The target is dTTP/UTP pyrophosphatase from Eubacteriales.

Target sequence: MALILASGSPRRRELMALIAPDYTVMTSDVDESKIAADTPAHLAQALATAKARAVAASHPEDIVCGFDTVVECDGEVFGKPHDEADALRMLRALSGCTHKVHTGVCICRGTRAAATVETTLVTFSSIEEEDLLAYVRTPEPYDKAGAYAIQGHAALWCVGIAGCYYNIMGLPVHRAAQLLRAFR

Starting nanobody, numbered sequentially along the chain: AVQLQASGGGFVQPGGSLRLSCAASGFTFDIDVTGWFRQAPGKEREFVSAIGWSDDSTYYADSVKGRFTISRDNSKNTVYLQMNSLRAEDTATYYCAADWYDVSKGGLYYYWGQGTQVTVSS

Predicted starting complex, target first:
Amino acid sequence: MALILASGSPRRRELMALIAPDYTVMTSDVDESKIAADTPAHLAQALATAKARAVAASHPEDIVCGFDTVVECDGEVFGKPHDEADALRMLRALSGCTHKVHTGVCICRGTRAAATVETTLVTFSSIEEEDLLAYVRTPEPYDKAGAYAIQGHAALWCVGIAGCYYNIMGLPVHRAAQLLRAFR
Amino acid sequence: AVQLQASGGGFVQPGGSLRLSCAASGFTFDIDVTGWFRQAPGKEREFVSAIGWSDDSTYYADSVKGRFTISRDNSKNTVYLQMNSLRAEDTATYYCAADWYDVSKGGLYYYWGQGTQVTVSS
């Protein structure tokens, strides 16, 4: 019986090591465009579940952990930006506002599964256009939900956080550790 | 020691092609994103293209879409930028950069390679 992280995200790999130092990374080709939900939080949970179950299908004796992170701004889902223009669009929308970060968590073994979603509120100050342009000219916004990394230079814009900090990075460490204990 | 070595620049006529390489070594953490950036004399550095490690998602500046292709060869730990249909406006020093998260230091770090010159001129 192995512990599998069903995510290629380097940020999640670093955080997963806090929970369990010995784990294996495996990913699958989930068509995220075919997964729908009635809220952004439920979408994150549904996506995390799909990722975990896709890997678990070929590893029925193993514990599989799936995660998915979306940013919600005024009810709109912000995933990973598609390009530089999309990154700027997302950051302009987040500027001067409080937004939500939802990370779905699914832990499964065979047919047994536990799934939830963790939500953190993040408040940004108004961001000068010059600073937004400079930011999208670094590696930081890419491959990240909402086009930002709270643990990077976007920290300069963060007025406050309500909830789990690590949830913003893509893995709510406390919640995931609690769910994993149920599969011990 | 962490290194990003950018190479493959040169002198080319308009409409020509070049392939840039960014070879990574010495990393003890997983890279999040590797990107290409360029800076012409008297101008600010601008984003060109990036590739993500988690699912090989690719990102392009509007000015290069359809002409440039970013790719990665994991066996060589190298990221490539294939630049086709080059224009005089593409003349710049091209830099590659990568970021990663270091849990022990609590932050996201960038590493910038030295630049490689691309000159497009008739």
């Amino acid at each position: 019986m192995a512990l599998i992280l069903a995510s290629g995200s380097p940020r999640r790999r670093e955080l997963m090591a806090l929970i369990a130092p010995d784990y294996t990374v495996m990913t699958s080709d989930v068509d995220e465009s075919k997964i729908a939900a009635d809220t952004p939080a439920h979408l994150a949970q549904a996506l995390a579940t799909a990722k975990a179950r896709a890997v678990a299908a070929s590893h029925p004796e193993d514990i599989v952990c799936g995660f998915d992170t979306v940013v919600e701004c005024d009810g709109e889902v912000f995933g990973k930006p598609h390009d530089e223009a999309d990154a700027l669009r997302m950051l302009r929308a987040l500027s001067g506002c409080t937004h939500k970060v939802h990370t779905g968590v699914c832990i499964c073994r065979g047919t047994r599964a536990a799934a939830t979603v963790e939500t953190t509120l993040v408040t940004f100050s108004s961001i000068e256009e010059e600073d937004l342009l400079a930011y999208v000219r670094t590696p930081e916004p890419y491959d990240k939900a909402g086009a930002y990394a709270i643990q990077g230079h976007a920290a300069l814009w963060c007025v406050g956080i309500a909830g789990c900090y690590y949830n913003i990075m893509g893995l709510p460490v406390h919640r995931a550790a609690q769910l994993l204990r149920a599969f011990r | 020691a962490v290194q990003l070595q950018a190479s493959g620049g040169g002198f080319v006529q308009p409409g020509g092609s070049l392939r840039l390489s960014c070879a990574a070594s010495g990393f003890t953490f997983d890279i999040d994103v590797t990107g290409w950036f360029r800076q012409a004399p008297g101008k600010e550095r601008e984003f060109v293209s990036a590739i993500g490690w988690s699912d090989d998602s690719t990102y392009y500046a509007d000015s290069v879409k359809g002409r440039f292709t970013i790719s990665r060869d994991n066996s060589k730990n190298t990221v490539y930028l294939q630049m086709n249909s080059l224009r005089a406006e593409d003349t710049a020093t091209y830099y590659c950069a990568a970021d990663w998260y270091d849990v022990s230091k609590g932050g996201l770090y960038y590493y910038w390679g030295q630049g490689t010159q691309v000159t497009v001129s008739s």

All structures and binding effects here are computed, not measured.

The first mutant, L108E, changes CDR3 Leu108, which lies against target Glu140, Gln151 and Gly152 and shares a backbone hydrogen bond with Gln151. The result is a predicted gain, and the mutant becomes the current lead. Glu108 keeps the backbone bond, adds another hydrogen bond to target Gln151 and forms a salt bridge with Lys144. A carboxylate probably satisfies these polar neighbors in a way that leucine cannot.

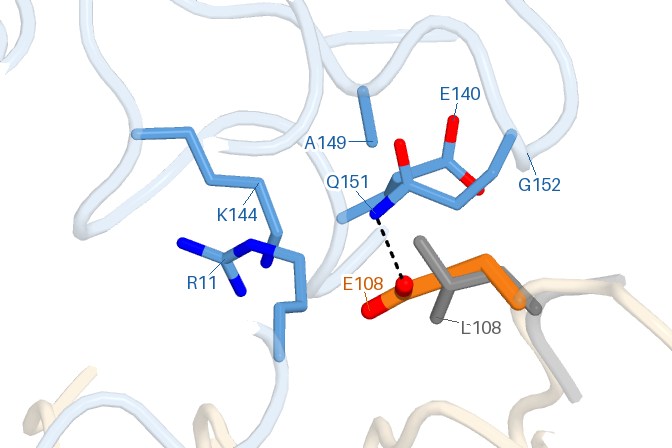
L108E, with the old side chain gray, the new one orange, and target residues including Lys144 and Gln151 blue. Only one of the repeated predictions is pictured each time, with dashes for its possible hydrogen bonds; the text goes by what most predictions agree on, which may be fewer bonds.

Y59W alters CDR2 Tyr59, which contacts target Pro81 and hydrogen-bonds to the Asp143 backbone. Predicted binding is essentially unchanged, so the current lead stays. Trp59 bonds instead to the backbone of target Pro81 and rests against His82, Tyr142 and Asp143, apparently an even trade.

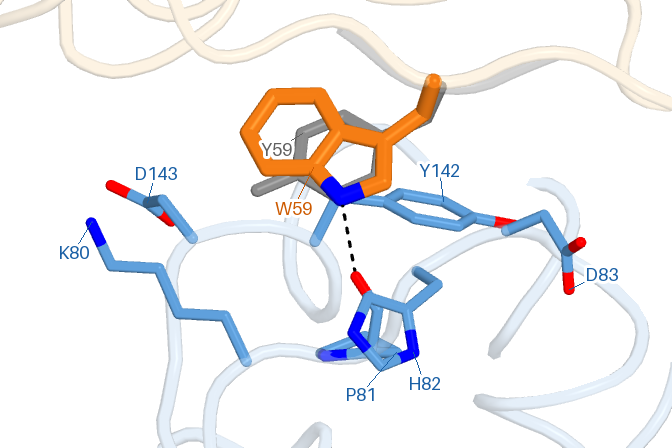
Y59W beside target Pro81, His82, Tyr142 and Asp143.

D32Q replaces CDR1 Asp32, which touches target Pro10 and forms a salt bridge with Arg11. A large predicted loss follows, and the replacement is dropped. The mutant cannot be placed reliably on the target, so its contacts are unknown. Removing the negative charge beside target Arg11 is a plausible cause.

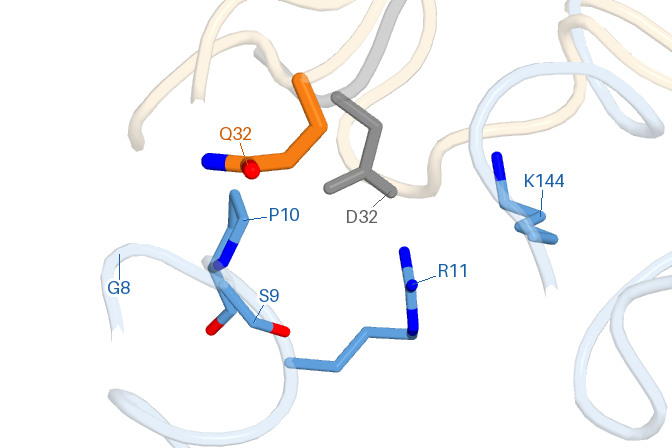
D32Q overlaid on the current lead's pose, near target Pro10, Arg11 and Lys144.

F29D+G52N+Y59K changes CDR1 Phe29 and CDR2 Gly52, which graze target Glu14 and Asp143 respectively, along with Tyr59, which meets target Pro81 and Asp143. The prediction is neutral, and none is kept. The binder's Asp29 backbone hydrogen-bonds to target Arg13, Asn52 bonds to target Asp143, and Lys59 lies along target Lys80, Pro81, His82 and Tyr142. Losses elsewhere, including the salt bridge from binder Asp55 to target Lys80, may offset these contacts.

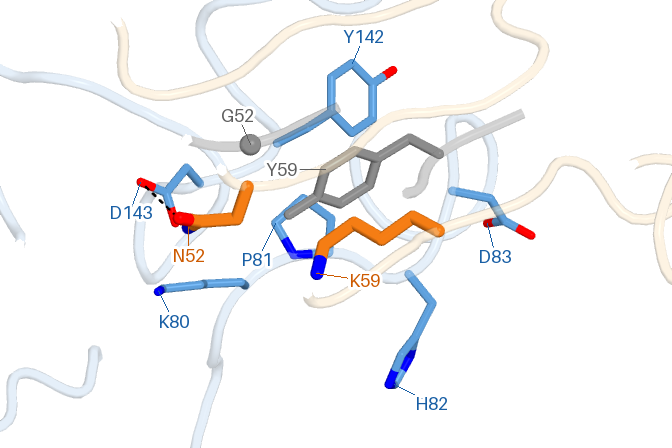
G52N+Y59K with target Lys80, His82, Tyr142 and Asp143.

Y59K+W100V+V103K combines the same Tyr59 replacement with two in CDR3, where Trp100 has no consistent partner and Val103 touches target Glu14. This brings a predicted gain, and all three enter the current lead. Lys103 forms a salt bridge with target Glu14, Lys59 touches target Pro81 and His82, and Val100 remains unengaged. Binder Asp32 also picks up a salt bridge to target Lys144, while framework Lys65 loses one to target Asp83. Better charge pairing overall may be responsible, but no replacement can be credited alone.

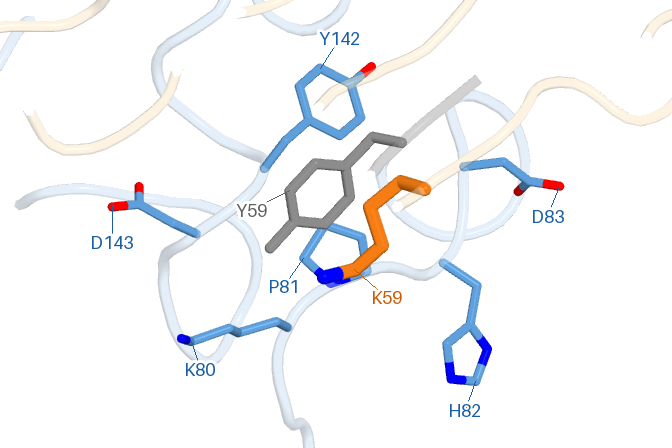
Y59K near target Pro81, His82 and Asp83.

D55A+Y101Q+K103Y replaces CDR2 Asp55 and CDR3 Lys103, paired with target Lys80 and Glu14 respectively, and CDR3 Tyr101, which nestles among target Pro10, Arg11, Glu14, Gln151 and Met169. The predicted loss is large, and the current lead stands. Ala55 disengages, Gln101 only brushes the surface, and Tyr103 touches target Glu14 without a charge pair. Binder Glu108 also loses its backbone bond to target Gln151. The missing salt bridges and aromatic packing could both contribute.

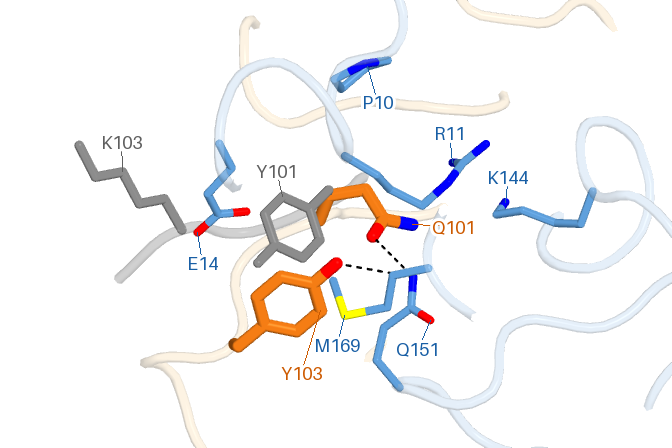
Y101Q+K103Y among target Arg11, Glu14, Gln151 and Met169.

G107L+Y110H acts on CDR3, where Gly107 skims target Gln151 and Tyr110 rests on target Thr138, Pro139 and His153. It is set aside after a large predicted loss. No dependable model of the complex emerges. Leucine may restrict a loop that needs glycine's flexibility, or the smaller, more polar histidine may fill the tyrosine's site poorly.

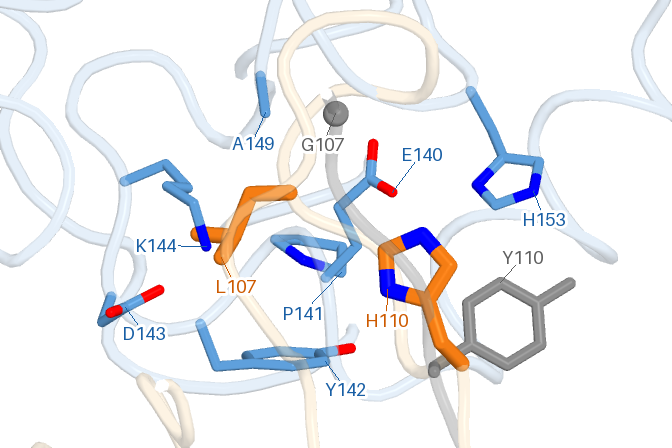
G107L+Y110H overlaid on the current lead's pose, with target Glu140, Lys144 and His153.

D30N+D32E changes two CDR1 acids: Asp30 lightly touches target Pro10 and Arg13, while Asp32 pairs with target Arg11 and Lys144 and lies against Asp143. A predicted gain makes this the current lead. Asn30 settles against target Pro10 and hydrogen-bonds to Arg13. Glu32 retains both salt bridges and packs against target Pro10 and Arg11, though it remains near the negative Asp143. The longer acid may reach its partners more comfortably, but its effect cannot be separated from that of Asn30.

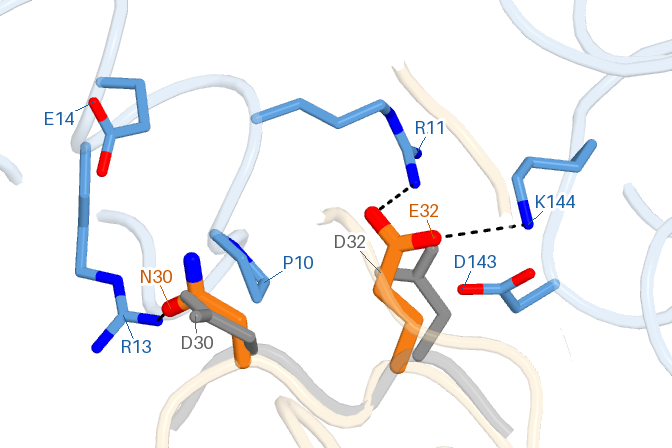
D30N+D32E facing target Pro10, Arg11, Arg13 and Lys144.

I31W+V33H enlarges CDR1 Ile31, in marginal contact with target Pro10, and Val33, which sits against target Pro139 and Asp143. The mutant shows a large predicted loss and is not retained. Trp31 reaches target Gly8, Arg13 and Val25, but His33 gives up target Pro139, and binder Phe29 and Asn30 lose contacts with target Arg13 and Pro10 respectively. The added bulk seems to unseat CDR1 even as it makes new contacts.

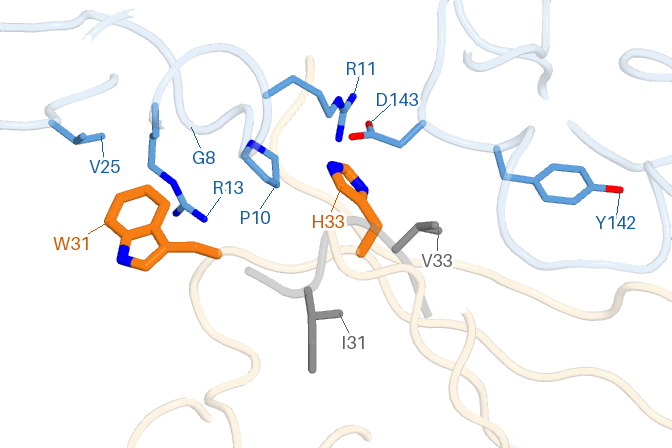
I31W+V33H with target Gly8, Arg13, Val25 and Asp143.

N30I+S54M+K59D replaces Asn30, which engages target Pro10 and Arg13, and CDR2 Ser54 and Lys59, which touch target Gly8 and His82 respectively. The outcome is a large predicted loss, leaving the current lead in place. The binding geometry is too uncertain to read. Possible causes include isoleucine's inability to make a side-chain hydrogen bond, crowding by methionine, and a new negative charge near target Asp83 and Asp143.

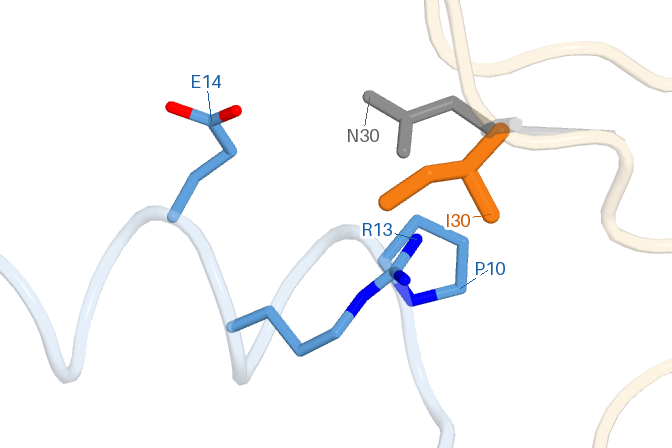
N30I overlaid on the current lead's pose, beside target Pro10, Arg13 and Glu14.

F29Y+Y110H alters Phe29, which now leans on target Arg13 and bonds to it through the backbone, and Tyr110, seated on target Thr138, Pro139 and His153. A large predicted loss rules the pair out, and the complex cannot be modelled with confidence. Both mutants carrying His110 behave this way, which casts suspicion on that replacement, although it is never tested alone.

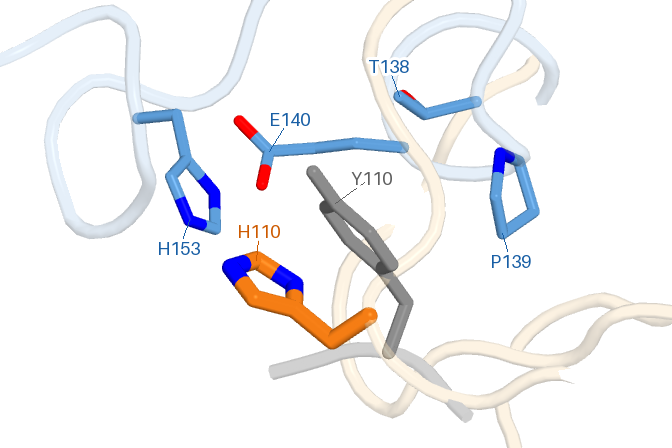
Y110H overlaid on the current lead's pose, near target Thr138, Pro139 and His153.

F29H+I31V+Y101F changes Phe29 at target Arg13, Ile31 at the edge of target Pro10, and Tyr101 in its site around target Arg11 and Met169. There is no appreciable predicted change, and the current lead is kept. His29 preserves the backbone bond, Val31 stays peripheral, and Phe101 touches the same target residues as tyrosine did. This suggests that the hydroxyl at binder position 101 is dispensable.

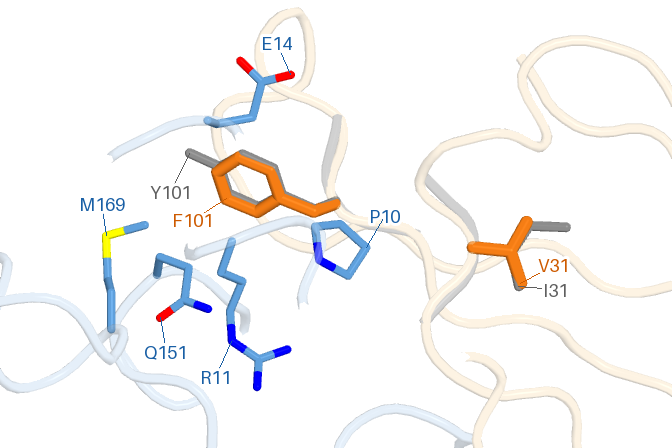
I31V+Y101F among target Pro10, Arg11, Glu14, Gln151 and Met169.

E108L restores the starting residue in place of Glu108, which pairs with target Lys144, hydrogen-bonds to Gln151 and touches Ala149 and Gly152. The reversal gives a predicted loss and is discarded. Leu108 keeps the backbone bond to target Gln151 but lacks the salt bridge and the additional hydrogen bond. Glutamate thus outperforms leucine in two backgrounds, probably through these polar contacts.

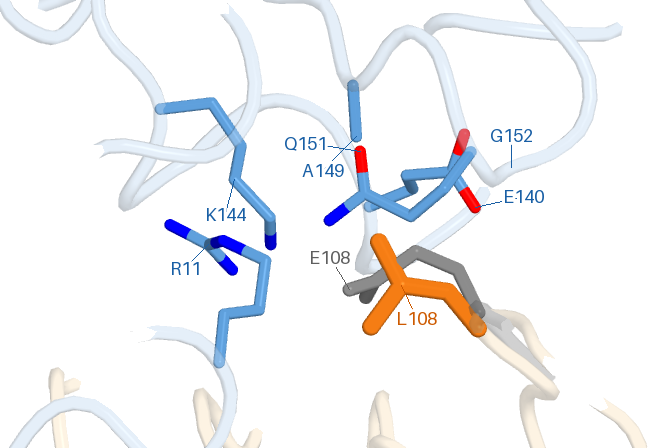
E108L beside target Glu140, Lys144, Gln151 and Gly152.

Y101D+Y110L replaces two CDR3 rings, Tyr101 at the target patch that includes Glu14 and Met169, and Tyr110 at target Thr138, Pro139 and His153. With a large predicted loss, neither is adopted. Leu110 keeps the same neighbors, whereas Asp101 forfeits the ring's packing and brings a negative charge close to target Glu14. CDR1 also loses contacts with target Pro10 and Arg13. Asp101 looks the likelier cause, though leucine may contribute.

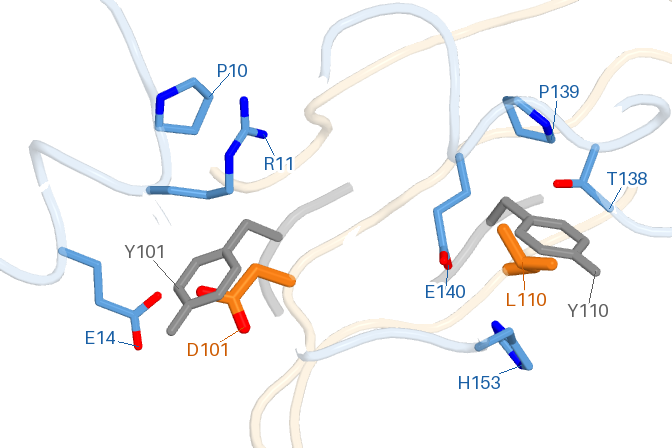
Y101D+Y110L with target Arg11, Glu14, Pro139 and His153.

N30D+K59Y+K103T changes Asn30 at target Pro10 and Arg13, Lys59 at target His82, and Lys103, which by now only grazes target Glu14. The predicted loss is large, so the current lead remains. Asp30 forms a salt bridge with target Arg13, Tyr59 hydrogen-bonds to target Asp143, and Thr103 touches target Glu14, while binder Phe29 loses its hold on Arg13. These contacts do not readily explain so large an effect.

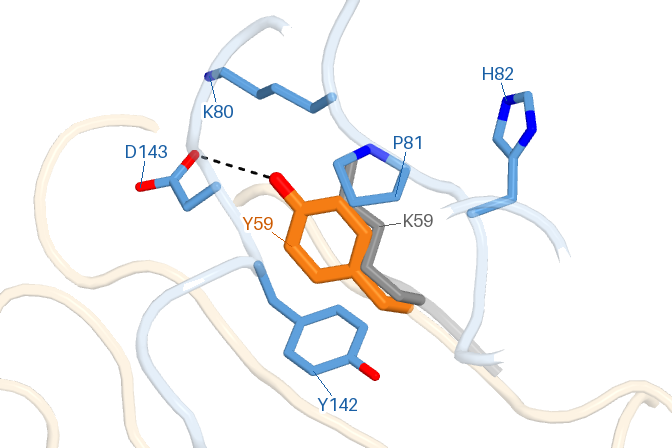
K59Y near target Lys80, His82 and Asp143.

N30G+D55K removes the Asn30 side chain from target Pro10 and Arg13 and reverses the charge of Asp55, the partner of target Lys80. This yields a predicted loss and is not carried forward. Lys55 finds a different salt bridge, to target Asp29, but Gly30 scarcely reaches the target, and binder Phe29 and Tyr101 lose contacts with target Arg13 and Pro10 respectively. The new pair apparently fails to make up for the old one and a looser CDR1.

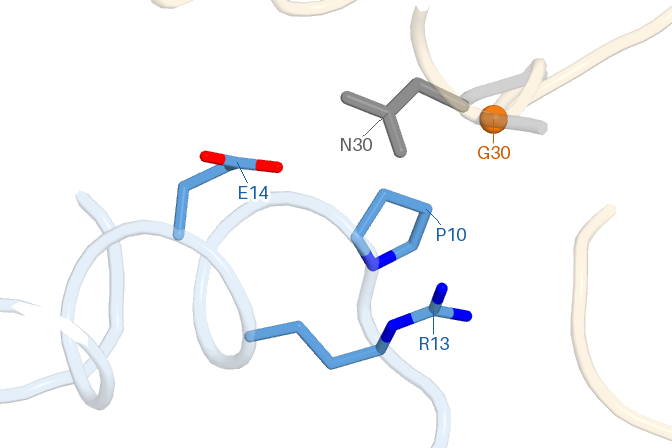
N30G beside target Pro10, Arg13 and Glu14.

The best design overall carries D30N+D32E+Y59K+W100V+V103K+L108E. It shows a large predicted gain over the starting nanobody, and its interface is modelled with confidence.

Final sequence: AVQLQASGGGFVQPGGSLRLSCAASGFTFNIEVTGWFRQAPGKEREFVSAIGWSDDSTKYADSVKGRFTISRDNSKNTVYLQMNSLRAEDTATYYCAADVYDKSKGGEYYYWGQGTQVTVSS

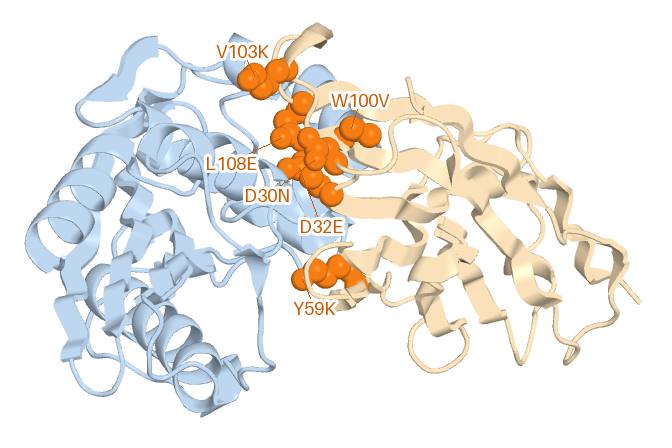
The final complex, with the target pale blue, the binder pale orange, and side chains that differ from the start as orange spheres.

Against this target, the predictions favor acids at binder positions 32 and 108, facing target Arg11 and Lys144, with glutamate at both in the best design. They also favor aromatic packing from CDR3: tyrosine or phenylalanine at 101 against target Pro10, Arg11, Glu14, Gln151 and Met169, and tyrosine at 110 against target Thr138, Pro139 and His153. The evidence is most direct at 32 and 108, since the aromatic preferences rest on combined replacements.

Around this core, the favored binder has Asn30 hydrogen-bonded to target Arg13, compact side chains at 31 and 33, and Asp55 and Asp99 paired with target Lys80 and Lys144. Lysines at 59 and 103 belong to the best combination, though their separate worth is unresolved. Framework Phe37, Glu44, Arg45 and Phe47 extend the modelled interface around target Arg137 and Glu84, but remain untested.

The predictions argue against glutamine at binder position 32 and leucine at 108, and, less directly, against small polar or acidic residues at 101, histidine at 110, and added bulk at 31 and 33 together. They also disfavor new contacts that come at the cost of CDR1's hold on target Pro10 and Arg13.